Student: What is the target, and where does the binder sit?

Tutor: It is a bacterial ACT domain-containing protein. The site spans a helix, a neighboring strand and nearby loops.

Student: The target sequence is: MKSISIISDDRPGVIAEICELLAAKNVNIETIDAETHQNHGIIILTVDKYDEALNALRNSSFQAVSEDVILIRLEDRPGALAQIAKRFKDADINLKSLRIMKRDGSNSIVALSPDKLGKALELVHDIQIK

The starting design, a 70-residue minibinder, is: SAEREVRRIDRRFARDLRHVGDAFEIIGRRAPSLPPGVAENALANAANALPSIVRNHQRRLRRVAERVAS

How should I read the outcomes?

Tutor: All structures and binding outcomes here are computed predictions, not measurements. Each step is compared with the working design, the best so far.

Student: The first replacement is D16F, in binder helix 1, where the aspartate only grazes target E35 and Q38. What happens?

Tutor: It comes out far ahead in the prediction and becomes the working design. F16 rests against target I15, I32, D33 and A34, while binder R12 and R15 gain salt bridges to target D33 and D10, respectively. Engaging the strand and removing a negative charge near acidic residues probably both help.

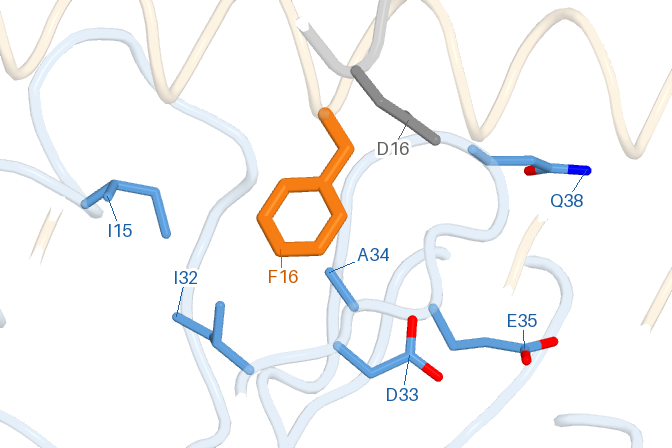
D16F with target I15, I32, D33 and A34, showing the old side chain in gray, the new in orange and target residues in blue. Dashes in these pictures mark polar contacts in a single prediction; only those that persist from model to model count as bonds in the text.

Student: What about F16N, E25R and N41Q? F16 has those strand contacts, binder E25 has no steady partner, and N41 touches target A23.

Tutor: The set is predicted to be very damaging. No reliable pose emerges, and the blame cannot be divided among the three.

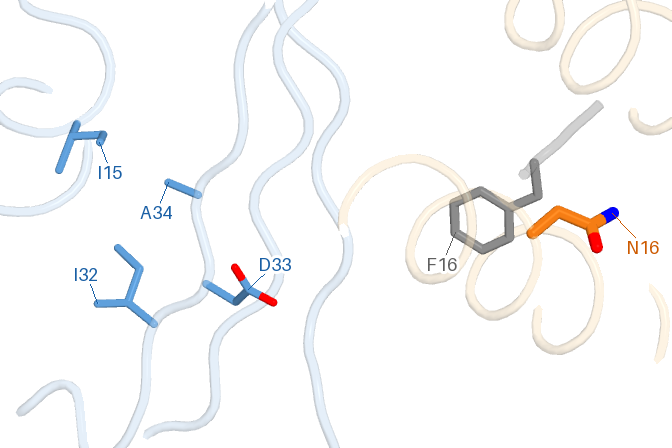
F16N with target I15, I32, D33 and A34.

Student: And R12H, A23L and R60I? R12 pairs with target D33 and E35, R60 with D33, and binder A23 lies against target I15 and A16.

Tutor: This falls far behind, without a dependable pose. Lost salt bridges or crowding by leucine could be responsible.

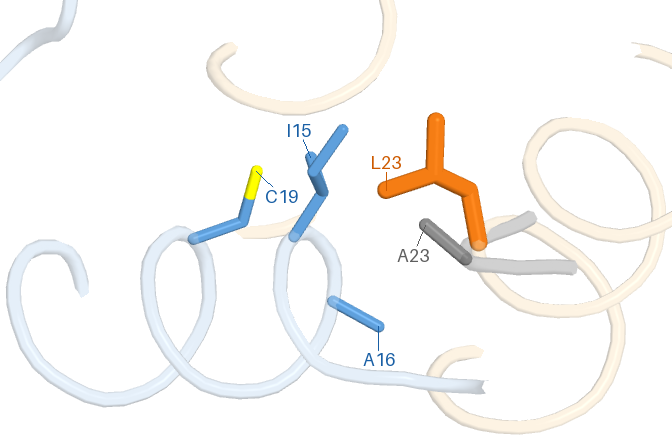
A23L with target I15, A16 and C19.

Student: How does A42R fare alone? That helix 2 alanine touches target E20.

Tutor: The prediction puts it far behind, and its placement is uncertain. Arginine could in principle pair with glutamate, but probably lacks room here.

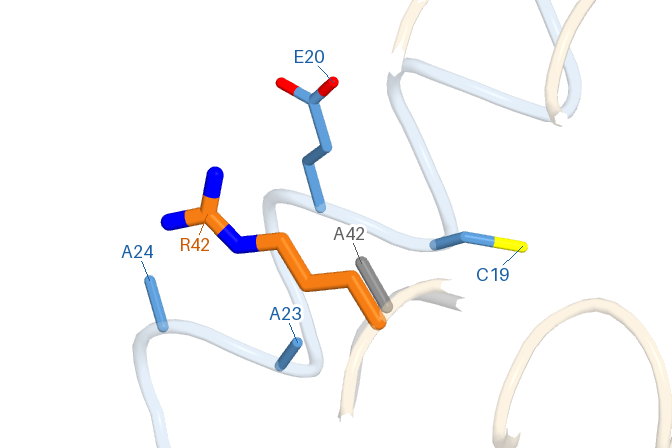
A42R, overlaid on the earlier pose, with target C19, E20, A23 and A24.

Student: Next come R15N, A23L and I27S in helix 1. R15 pairs with target D10, the alanine meets target I15 and A16, and I27 meets target A16 and E20.

Tutor: They are predicted to do heavy damage, leaving no trustworthy pose. A23L is again a suspect, but so are the lost charge and the smaller, polar serine.

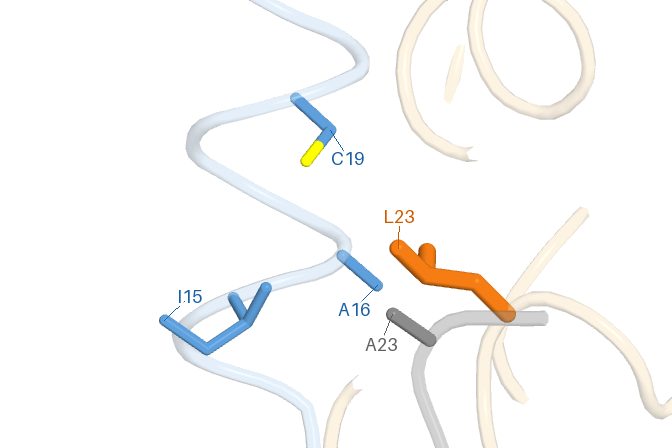
A23L, overlaid on the earlier pose, with target I15, A16 and C19.

Student: What of R8A, I27V and A42L? Binder R8 has no lasting contact, I27 touches target A16 and E20, and A42 also touches E20.

Tutor: The variant comes out behind. V27 keeps only target A16, L42 adds target C19, and binder A49 loses target I32. Altered bulk may shift the fit, though no replacement is isolated.

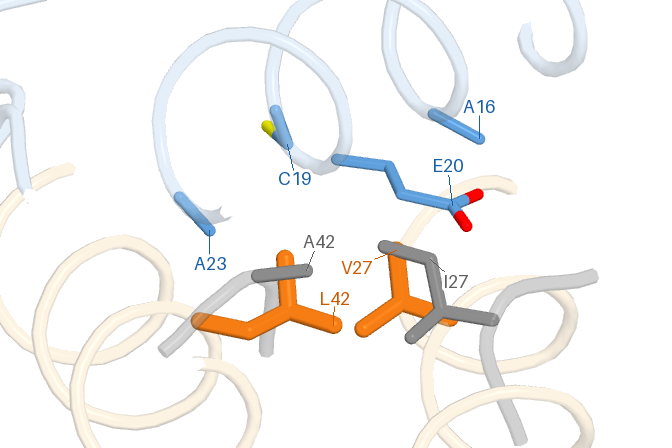
A42L and I27V with target A16, C19, E20 and A23.

Student: Then R12Y, V38I and N45W? R12 holds its salt bridges, V38 touches target A23 and A24, and N45 hydrogen-bonds to the backbone of target C19, V27 and I29.

Tutor: A large loss is predicted, with no clear binding arrangement. Tryptophan cannot reproduce asparagine's bonding pattern, and tyrosine lacks arginine's charge; either might matter.

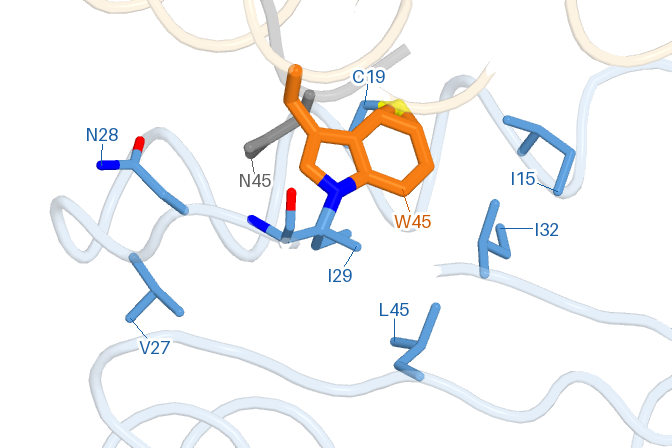
N45W with target C19, V27, N28 and I29.

Student: What does A23V do by itself, where the binder's alanine meets target I15 and A16?

Tutor: It lands far behind. Valine also reaches target C19, but binder I27 loses target A16 and A42 loses target E20. Despite some new contacts elsewhere, the branched side chain seems to disturb a close fit between helices.

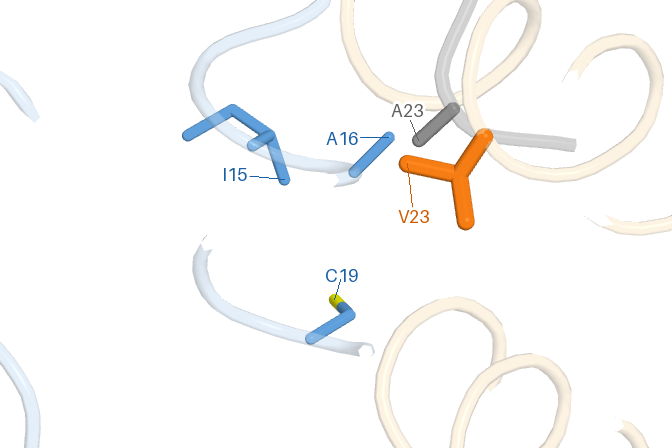
A23V with target I15, A16 and C19.

Student: And N45F, replacing the asparagine bonded to the backbone of target C19, V27 and I29?

Tutor: It is predicted to be severely damaging. The ring lies against target C19, A23 and V27 through I29, but those hydrogen bonds vanish, as does binder N48's bond to target I29. Nonpolar contact apparently cannot make up for them.

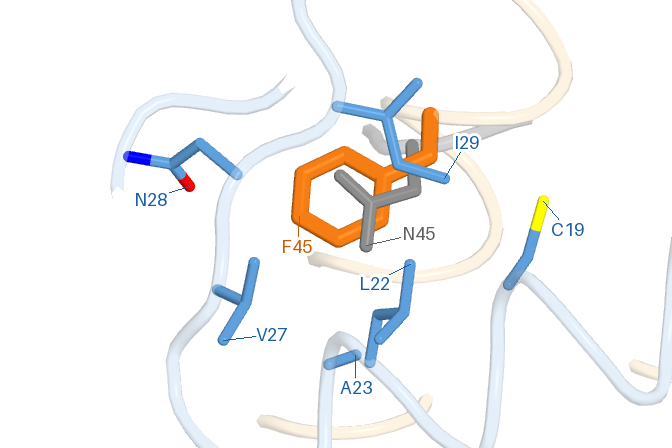
N45F with target C19, A23, V27, N28 and I29.

Student: How about N45V, at that same backbone-bonding position?

Tutor: That comes out plainly behind the working design. Valine touches target C19 and I29 without hydrogen bonding. A small and a large nonpolar group both lose, suggesting that the amide itself matters.

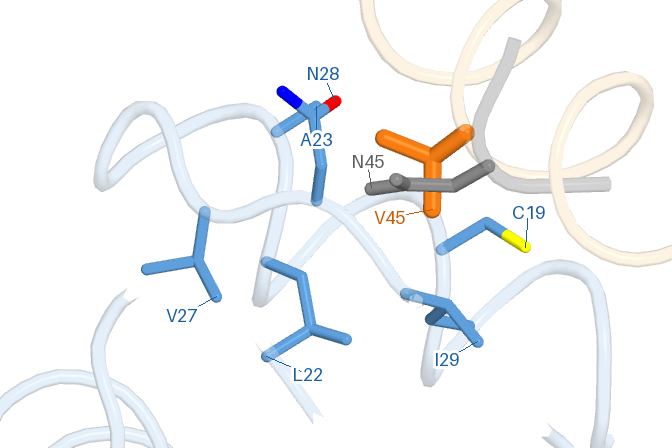
N45V with target C19, V27, N28 and I29.

Student: Consider R12Y, N41V and S52Y. R12 pairs with target D33 and E35, N41 touches target A23, and S52 bonds to target I32's backbone.

Tutor: Together they are predicted to be damaging. Y12 only brushes target E35 and T36, V41 retains target A23, and Y52 leans on target I32 and D33 without the backbone bond. Lost polar interactions are the likely cost.

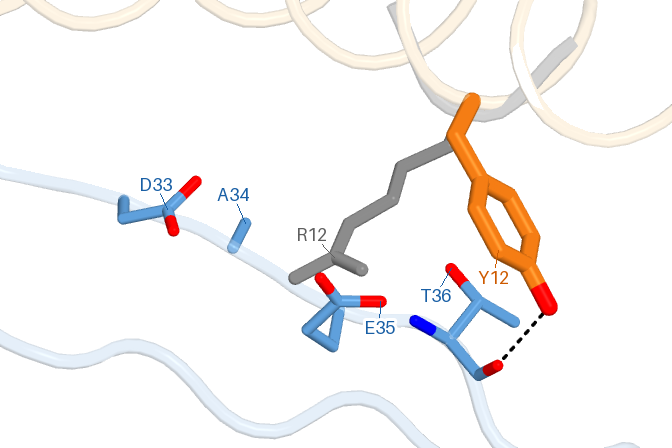
R12Y with target D33, A34, E35 and T36.

Student: What follows from H19M, A23M and N48K? H19 bonds to target D10 and touches target R11 and I15. The alanine meets target I15 and A16, and N48 bonds to target I29's backbone.

Tutor: This step trails by a wide margin in the prediction. M19 keeps only target I15, while M23 and K48 retain their partners. Losing the D10 bond could hurt, as could bulk at binder position 23, given A23V.

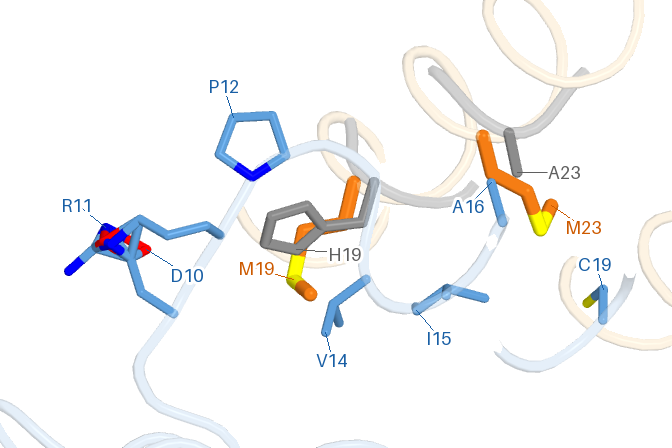
H19M and A23M with target D10, R11, I15 and A16.

Student: And F16N, H19R and P51G? F16 lies against target I15 and the strand, H19 bonds to target D10, and binder P51 has no steady contact.

Tutor: The combination is predicted to be advantageous, and all three enter the working design. N16 hydrogen-bonds to target A34's backbone, and R19 forms a salt bridge with target D10. G51 has no steady partner, but binder S52, I53 and N56 gain contacts with target I32, perhaps because removing proline lets helix 2 settle. No replacement earns sole credit, and F16N also belonged to a losing set, so its companions matter.

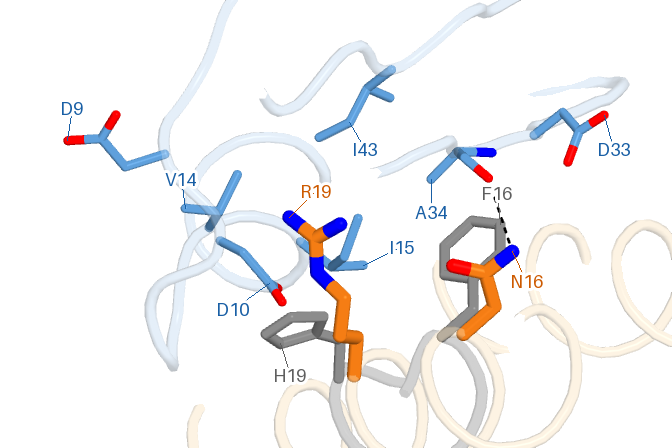
H19R and F16N with target D10, I15, D33 and A34.

Student: What about I27N, N45L and I53K? I27 touches target A16 and E20, N45 makes its backbone bonds, and I53 touches target I32.

Tutor: They come out far behind the new working design, with no reliable pose. Making nonpolar contacts polar while removing the amide probably mismatches the surface.

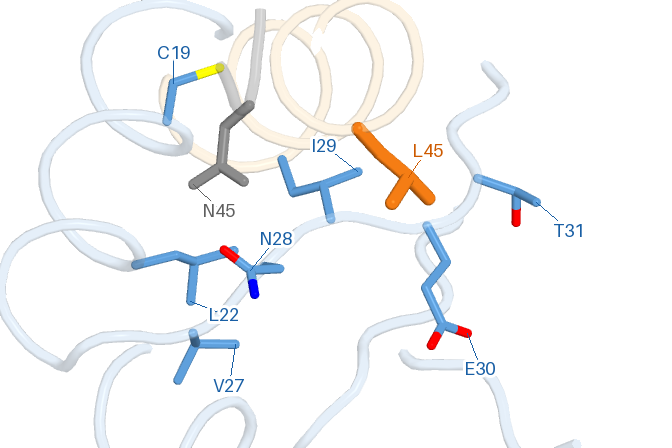
N45L, overlaid on the earlier pose, with target C19, V27, N28 and I29.

Student: How do N16Y, R19V and R55N fare? N16 bonds to target A34, R19 pairs with target D10, and R55 skims target E30.

Tutor: The predicted damage is large. Y16 keeps the backbone bond, V19 trades the salt bridge for contact with target I15, and N55 has no steady partner. Losing D10 is a plausible cause, as with H19M, though neither case isolates it.

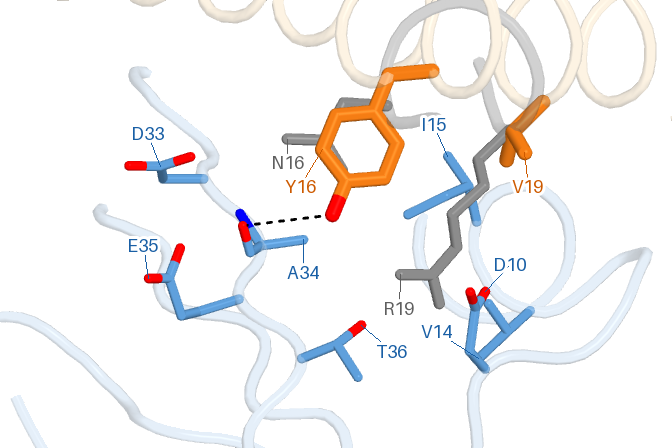
R19V and N16Y with target D10, I15 and A34.

Student: And V38K, S52L and R60K? V38 touches target A23 and A24, S52 bonds to target I32's backbone, and R60 pairs with target D33.

Tutor: This set falls far behind and cannot be placed with confidence. A charge facing alanines, or the loss of serine's hydroxyl, may explain it.

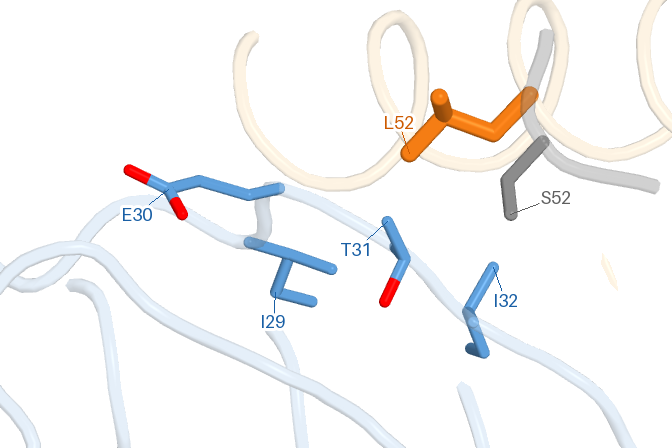
S52L with target I29, E30, T31 and I32.

Student: Which design is best overall?

Tutor: The one carrying D16N, H19R and P51G relative to the start. It comes out far ahead of the starting design, with a confidently modeled interface: SAEREVRRIDRRFARNLRRVGDAFEIIGRRAPSLPPGVAENALANAANALGSIVRNHQRRLRRVAERVAS

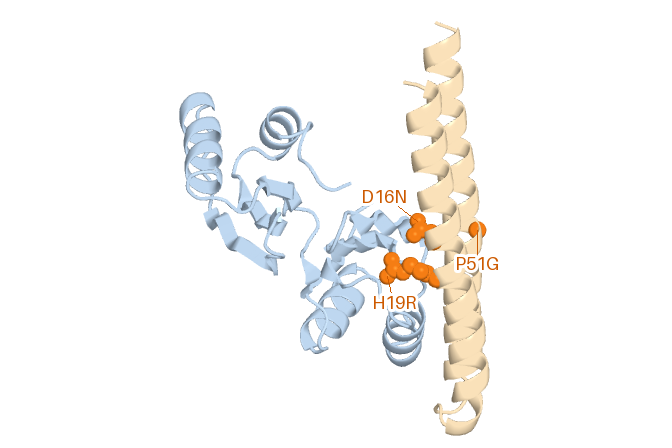
The final complex, with the target pale blue, the binder pale orange and side chains differing from the start as orange spheres.

Student: What does this target want from a binder?

Tutor: The predictions favor compact polar side chains that hydrogen-bond to its backbone. Binder N45, facing target C19, V27 and I29, is the clearest case. Binder N48 also bonds to I29, S52 and N56 to target I32, and N16 to target A34. Phenylalanine at binder position 16 also beats aspartate.

They favor small residues at binder positions 23 and 42, against the target helix, surrounded by nonpolar I26, I27 and V38, with binder A49 and I53 covering target I32. Arginines meet the acidic residues: binder R15 and R19 at target D10, R12 at D33 and E35, R60 at D33, and R30 at E20. Their value is inferred from contacts and combined replacements.

The predictions argue against enlarging binder A23 or A42, exchanging N45 for a hydrophobic residue and, less certainly, giving up those salt bridges.